# Changing a minibinder against a Limosilactobacillus NrdI family protein

Target, an NrdI family protein from Limosilactobacillus: MDNKRIKIVYMSFSGNVRSFTHRLQEYATQQHHLNNENPLIDLLEISEETLPTESDSKFFVLLPTYMIGGSRFTPTLTEILTTPMHDYLESYDNVKRCAGIIGSGNLTLGKMYVITAKTYAKEYGLPLLDAFESRGTTRDIERIYKILTDKANEDSLM

Starting binder: DYLPILYKIEELARELIKQGKKMRDITEEELAGFTPEDVAIFLFFFVMIKKHPDYTVEDFLKENQ

Modelled complex:
Amino acid sequence: MDNKRIKIVYMSFSGNVRSFTHRLQEYATQQHHLNNENPLIDLLEISEETLPTESDSKFFVLLPTYMIGGSRFTPTLTEILTTPMHDYLESYDNVKRCAGIIGSGNLTLGKMYVITAKTYAKEYGLPLLDAFESRGTTRDIERIYKILTDKANEDSLM
Amino acid sequence: DYLPILYKIEELARELIKQGKKMRDITEEELAGFTPEDVAIFLFFFVMIKKHPDYTVEDFLKENQ
């Protein structure tokens, strides 16, 4: 992965993940201004309208688990199953460029709050790197930025 | 008590796998009676049982207590 840029491919149901990823991107920009070695973040949102393209770089996946009250409308089966992300990863063998998964959810199901991210980790043999609840806190943003930058540095040395 | 639902999820996942179903071909009718949260957990069992046919509700509970 390019040490100066981290790519995140994500889905969002209620806007919680979208809020988190944009705040993470803003945080990355601030960190980059303090020290140019801190990478910037590029975002790609996946939805049912997305035609999969081949990723030109390694990337991380950020996936929500559907939660009651997380959507303004009744979800479709395609949305619950996160079919658009499954399609993206299997198109152009994009999954081989995925370095890991971040999950989000709600503790309604206890430790199962990131079951969708766990499913992808098991299905594709990818590391589940971290998780956050709902929109995520400032501490979640700081923690996850470090995890992603550490992982990106490890992968570039390989 | 969620345990009875977990057993229904395991049973359905095993049946659909026996039928040769692919994830993308599973229909809303086949998942009738499940909440969206149940469906998310179902997908986990579908993936796990496909890879490890002896995976059970008891294994899930040990991992996710």

Every structure and outcome here is a computer prediction, and no binding has been measured.

## Arg24 to Lys

The starting binder is the first template, the design that a variant is built from and compared with. Its Arg24, in a loop, forms a salt bridge with target Asp87. Does a variant with Lys here gain or lose predicted affinity?

It loses predicted affinity, so Arg24 stays. Lys24 makes no lasting contact with the target, and binder Ile41 loses target Leu109. Lysine keeps the charge, but arginine's longer reach and broad guanidinium group probably hold the carboxylate better.

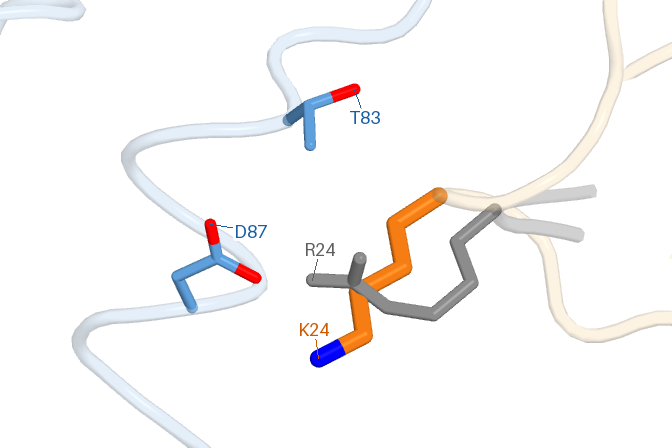
Arg24 to Lys beside target Thr83 and Asp87, with the old side chain gray, the new one orange and target residues blue. Dashes in these pictures mark polar contacts in a single prediction; the text counts only contacts that most of the models share.

## Phe60 to Tyr

Binder Phe60, in helix 3, rests against target Met112. If it became Tyr, would you expect a stronger or weaker binder?

Much weaker, by prediction, and the change is dropped. The variant cannot be placed reliably on the target, so its contacts are unknown. The added hydroxyl may be hard to accommodate in nonpolar surroundings.

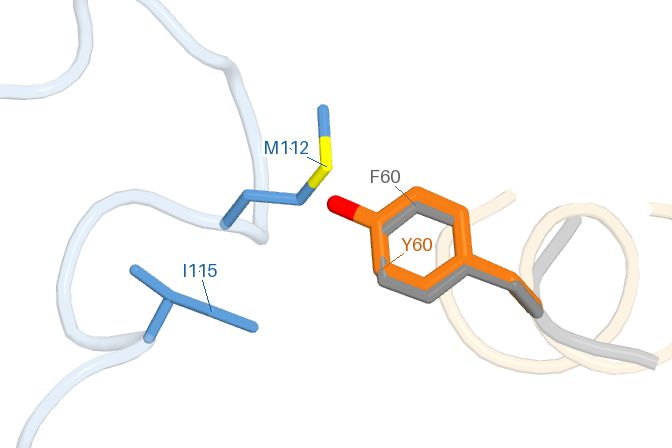
Phe60 to Tyr, overlaid on the template's pose, with target Met112 and Ile115.

## Ile41 to Ser

Binder Ile41, in helix 2, lies against target Leu109 and Met112. What does Ser here do to predicted affinity?

It lowers it sharply, and Ile41 is kept. Ser41 only grazes target Met112 and Ile115. Binder Tyr2 picks up Met112, while binder Gln65 loses its backbone hydrogen bond to target Lys111. A small polar residue probably leaves this hydrophobic patch poorly covered.

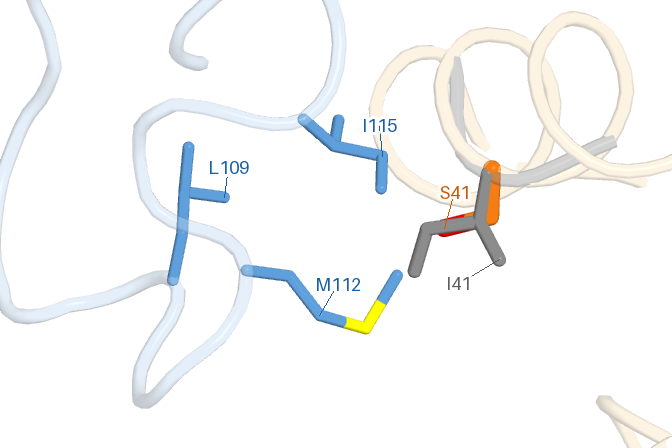
Ile41 to Ser with target Leu109, Met112 and Ile115.

## Asn64 to Phe

Binder Asn64, in helix 3, touches target Met112 and hydrogen bonds to target Lys118. Can you explain whether Phe here gains or loses predicted affinity?

It gains predicted affinity, and this variant becomes the template. Phe64 sits against target Met112, Ile115 and Lys118. Elsewhere, binder Phe44 reaches target Lys122, Phe60 reaches Ile115, and Glu63 forms a salt bridge with Lys118, although Ile41 loses Leu109. Covering nonpolar surface, including lysine's hydrocarbon stem, seems worth more than the old hydrogen bond.

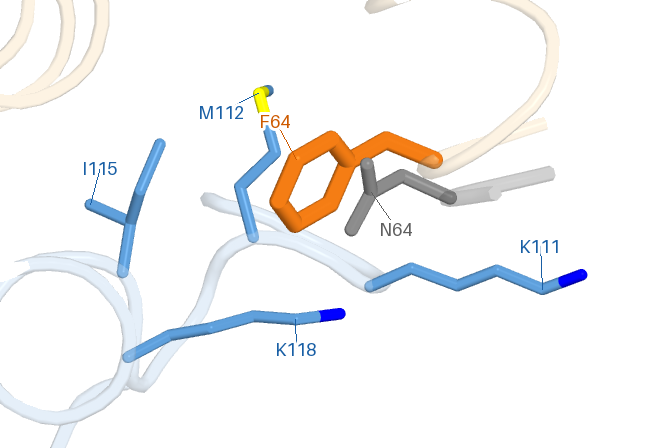
Asn64 to Phe among target Lys111, Met112, Ile115 and Lys118.

## Glu63 to Asp

Binder Glu63, in helix 3, now forms salt bridges with target Lys118 and Lys122. Would Asp make a stronger or weaker binder?

The model says weaker, so Glu63 remains. Asp63 merely brushes Lys118. One methylene shorter, it probably cannot carry its charge close enough to the lysines.

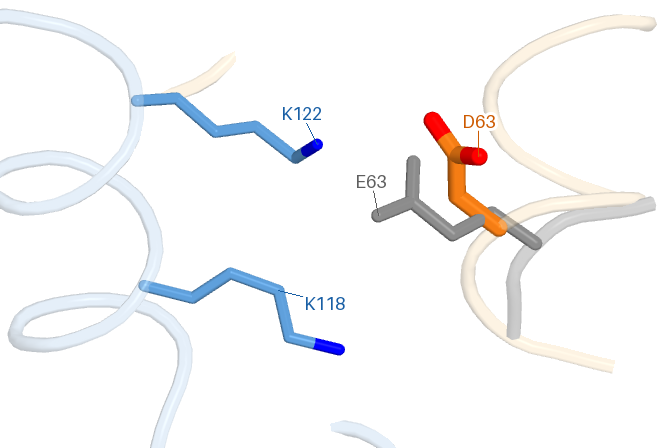
Glu63 to Asp with target Lys118 and Lys122.

## Met48 to Arg

Binder Met48, in helix 2, leans on target Lys122. What happens to predicted affinity when it becomes Arg?

It falls steeply, and the template is unchanged. No dependable binding pose emerges. A plausible cause is repulsion, since a positive charge replaces a neutral side chain right beside a lysine.

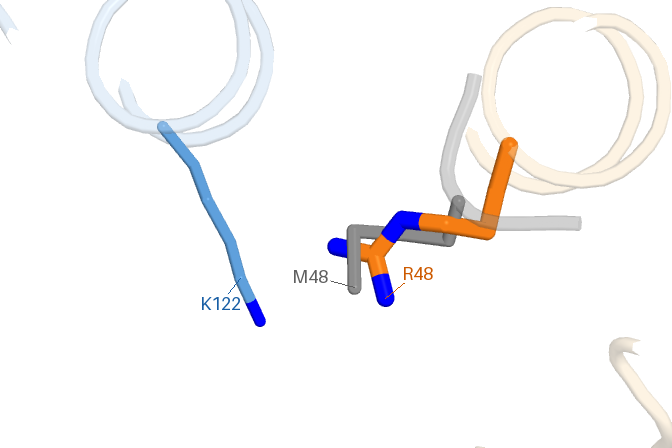
Met48 to Arg beside target Lys122.

## Glu37 to Leu

Binder Glu37, in helix 2, hydrogen bonds to the backbone of target Ile68 and touches target Leu109. Is a Leu37 variant expected to gain or lose affinity?

It is predicted to gain, and it becomes the template. Leu37 gives up the hydrogen bond but keeps the Leu109 contact, and binder Phe64 now also meets target Lys111. A nonpolar side chain likely suits Leu109 better than a carboxylate, which is costly to remove from water.

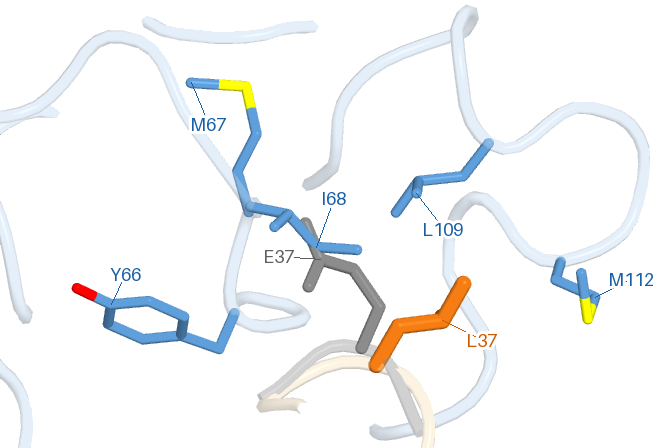
Glu37 to Leu with target Tyr66, Met67, Ile68, Leu109 and Met112.

## Met23 to Arg and Phe44 to Tyr

Binder Met23, in a loop, only skims target Leu81 in this template. Binder Phe44, in helix 2, covers target Ile115, Thr119 and Lys122. With Arg23 and Tyr44 together, would you expect a stronger or weaker binder?

Stronger, by prediction, and both changes enter the template. Arg23 lies against target His86, hydrogen bonds to Tyr120 and forms a salt bridge with Glu123. Tyr44 keeps the old ring's partners and adds Lys118. Binder Ile41 gains Ile115, while Glu63 loses its salt bridges. Arginine's new polar contacts are an appealing explanation, but this variant cannot divide the credit.

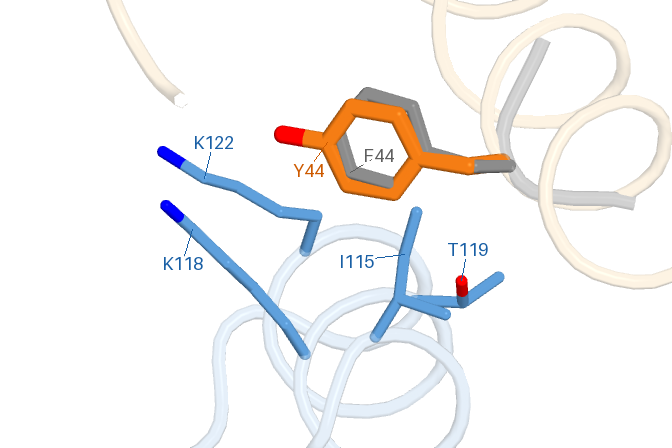
Phe44 to Tyr with target Ile115, Lys118, Thr119 and Lys122.

## Leu43 to Ala

Binder Leu43, in helix 2, contacts target Leu81 and Thr119. What does trimming it to Ala do to predicted affinity?

It leaves it about the same, and the template retains Leu43. Ala43 hardly reaches either residue, while binder Val47 gains target Lys122. Leucine's contacts may contribute little, or the new one may compensate.

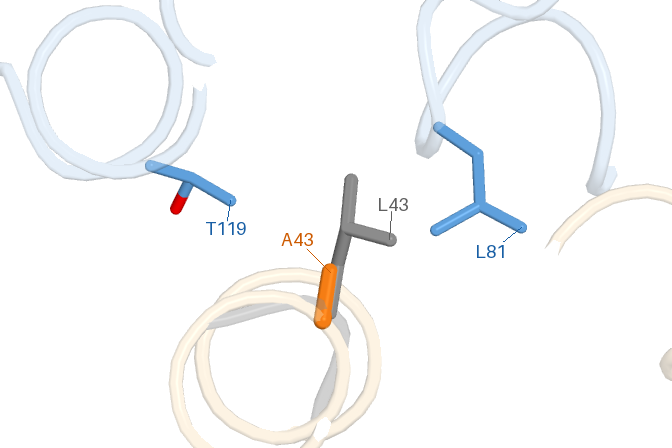
Leu43 to Ala with target Leu81 and Thr119.

## Gln65 to Asn

Binder Gln65, the last residue, hydrogen bonds through its backbone to target Lys111. Does an Asn65 variant gain or lose predicted affinity?

Neither; predicted affinity is conserved, and Gln65 stays. Asn65 makes the same bond, presumably because shortening the side chain leaves the backbone in place.

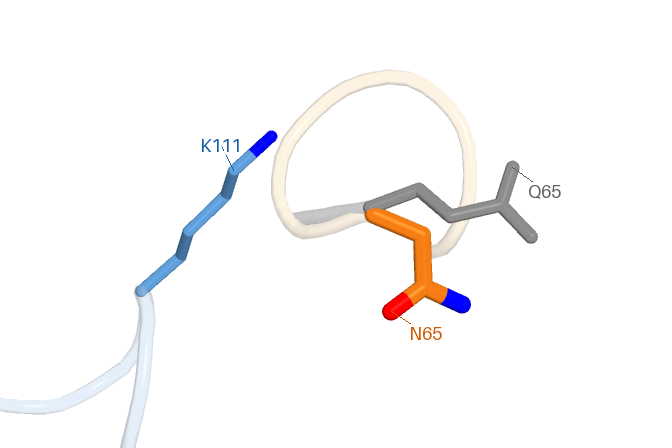
Gln65 to Asn beside target Lys111.

## Val47 to Tyr

Binder Val47, in helix 2, nestles against target Thr119 and Glu123. If it became Tyr, would you call the result stronger or weaker?

Far weaker in the prediction, so Val47 is kept. Tyr47 touches target Lys122 and hydrogen bonds to Glu123, and binder Arg23 gains a hydrogen bond to the backbone of target Leu81. However, Thr119 loses its contacts with binder positions 43 and 47, binder Leu31 leaves target Leu77, and binder Lys51 stops resting on Lys122. The bulky ring probably disturbs the surrounding fit.

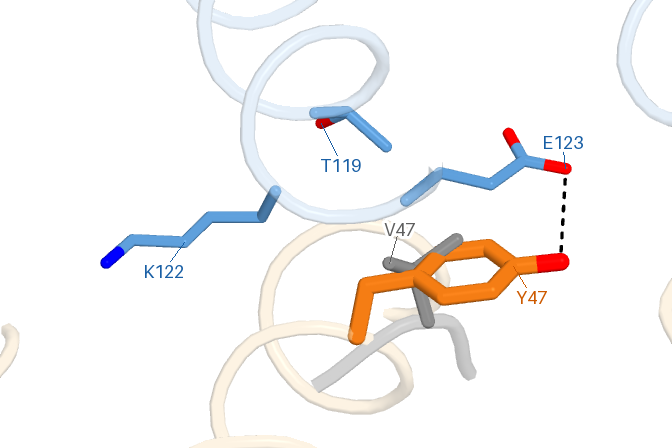
Val47 to Tyr with target Thr119, Lys122 and Glu123.

## Leu37 to Val

Binder Leu37 sits against target Leu109. How does Val here affect predicted affinity?

It leaves it essentially unchanged, and Leu37 remains. Val37 still meets Leu109, and binder Glu63 regains its salt bridge with target Lys118. Nonpolar character seems to matter more here than exact length.

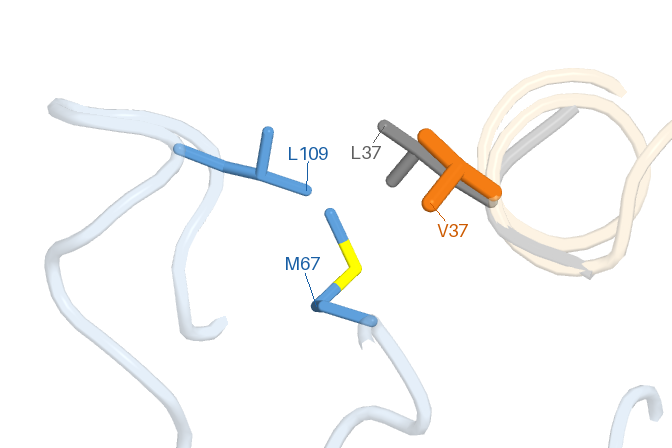
Leu37 to Val with target Met67 and Leu109.

## Glu63 to Tyr and Phe64 to Asp

Binder Glu63 only brushes target Lys111 in the template, while Phe64 contacts target Lys111, Met112, Ile115 and Lys118. Does a variant with Tyr63 and Asp64 gain or lose predicted affinity?

It loses a great deal of predicted affinity and is set aside. The binder shifts on the target. Tyr63 finds no stable partner, and Asp64 makes just a backbone hydrogen bond to Lys118. Binder Ile41 and Phe60 lose Ile115, and Gln65 loses its bond to Lys111. Removing the Phe64 ring is a likely cause, though Tyr63 may share the blame.

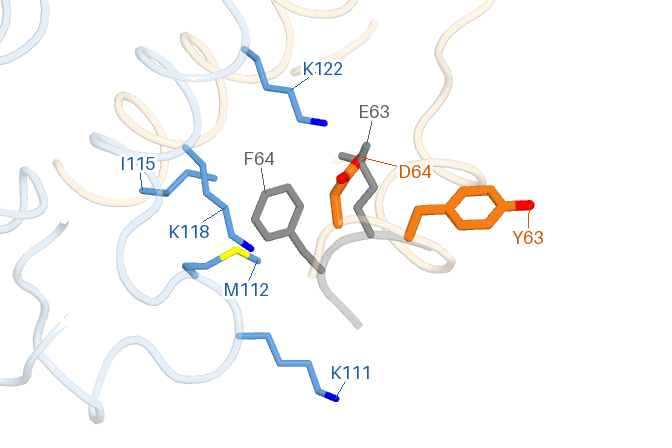
Glu63 to Tyr and Phe64 to Asp with target Lys111, Met112, Ile115, Lys118 and Lys122.

## Glu63 to Ile and Gln65 to Arg

Binder Glu63 and Gln65 both lie by target Lys111, the first grazing it and the second bonding through its backbone. Would Ile63 with Arg65 make a stronger or weaker binder?

A much weaker one is predicted, and neither change is kept. Both new residues make only glancing contact with Lys111, and the hydrogen bond is gone. Removing an acid and adding a base near the target's lysines may be unfavorable, but the two effects cannot be separated.

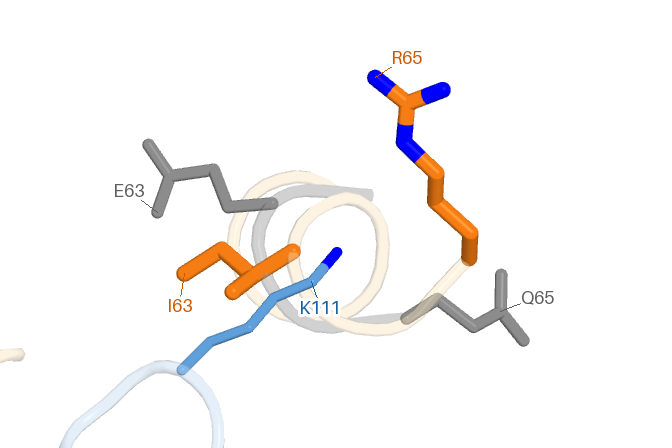
Glu63 to Ile and Gln65 to Arg beside target Lys111, with the template overlaid on the variant's pose.

## Glu28 to Phe and Ala40 to Lys

Binder Glu28, in a loop, rests on target Leu77. Binder Ala40, in helix 2, lightly touches target Ile80, Ile115 and Thr116. What do Phe28 and Lys40 together do to predicted affinity?

They lower it greatly, and the template stands. The model finds no trustworthy arrangement for the complex. A long, charged lysine may not fit the largely nonpolar space around Ala40, but neither change is tested alone.

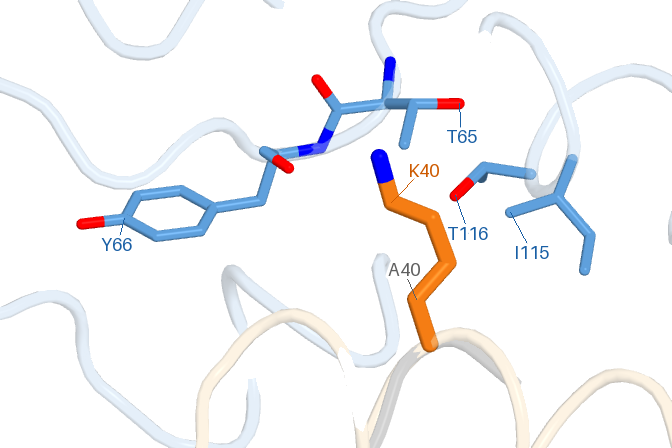
Ala40 to Lys, overlaid on the template's pose, with target Thr65, Tyr66, Ile115 and Thr116.

## Tyr44 to Leu

Binder Tyr44 spans target Ile115, Lys118, Thr119 and Lys122. Does a Leu44 variant gain or lose predicted affinity?

Neither; the prediction is comparable, and Tyr44 stays. Leu44 keeps all those partners except Lys118. Binder Lys51 gains a hydrogen bond to the backbone of Lys122, and Glu63 a salt bridge with that lysine, while Phe60 loses Ile115. An aromatic ring appears dispensable here, which hints that Arg23 supplied much of the earlier joint gain.

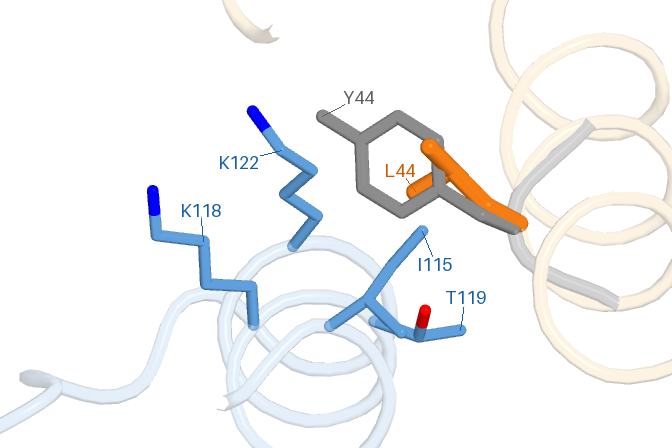
Tyr44 to Leu with target Ile115, Lys118, Thr119 and Lys122.

## Ile41 to Tyr

Binder Ile41 now contacts target Met112 and Ile115. If it became Tyr, would you expect stronger or weaker binding?

Weaker binding is predicted, so Ile41 stays. Tyr41 keeps only Ile115, and binder Phe60 and Phe64 both lose that residue. The ring probably crowds them out. Taken with the Ser variant, this suggests a site suited to a medium-sized nonpolar side chain.

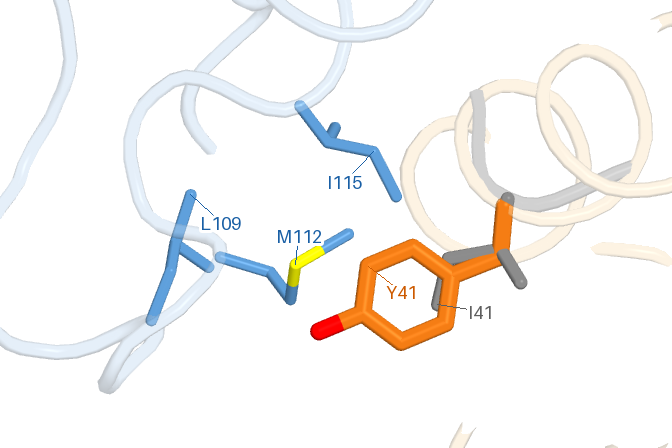
Ile41 to Tyr with target Leu109, Met112 and Ile115.

## The resulting design

The best design carries Met23 to Arg, Glu37 to Leu, Phe44 to Tyr and Asn64 to Phe. It is predicted to bind far better than the starting binder, with a confidently modelled interface.

Final binder: DYLPILYKIEELARELIKQGKKRRDITEEELAGFTPLDVAIFLYFFVMIKKHPDYTVEDFLKEFQ

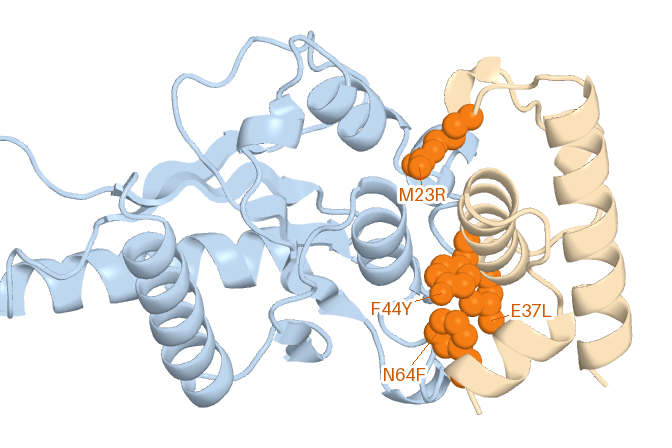
The whole final complex, with the target pale blue, the binder pale orange and the side chains that differ from the start as orange spheres.

## What this target wants from a binder

The predictions favor close nonpolar coverage of target Leu109, Met112 and Ile115. That means Leu or Val at binder position 37, Ile at 41, and Phe at 60 and 64. Farther along the target helix, around Thr119 and Lys122, they favor Tyr or Leu at 44, compact Val at 47 and neutral Met at 48, while 43 tolerates Ala. Binder Glu28, Leu31, Pro36 and Val39 cover target Tyr66, Leu77, Ile80 and Leu81, though none is changed alone.

Among polar contacts, the favored design has Arg23 reaching target Tyr120 and Glu123, Lys51 bonding to the backbone of Glu123, and Gln or Asn at 65 bonding through its own backbone to Lys111. Where compared, Arg beats Lys at 24 and Glu beats Asp at 63, although neither is a main contact in the final design.

The predictions disfavor Tyr at 41, 47 or 60, Ser at 41, and Arg at 48 beside target Lys122. Lys40, Asp64 and Arg65 are suspect too, but each appears only alongside another change.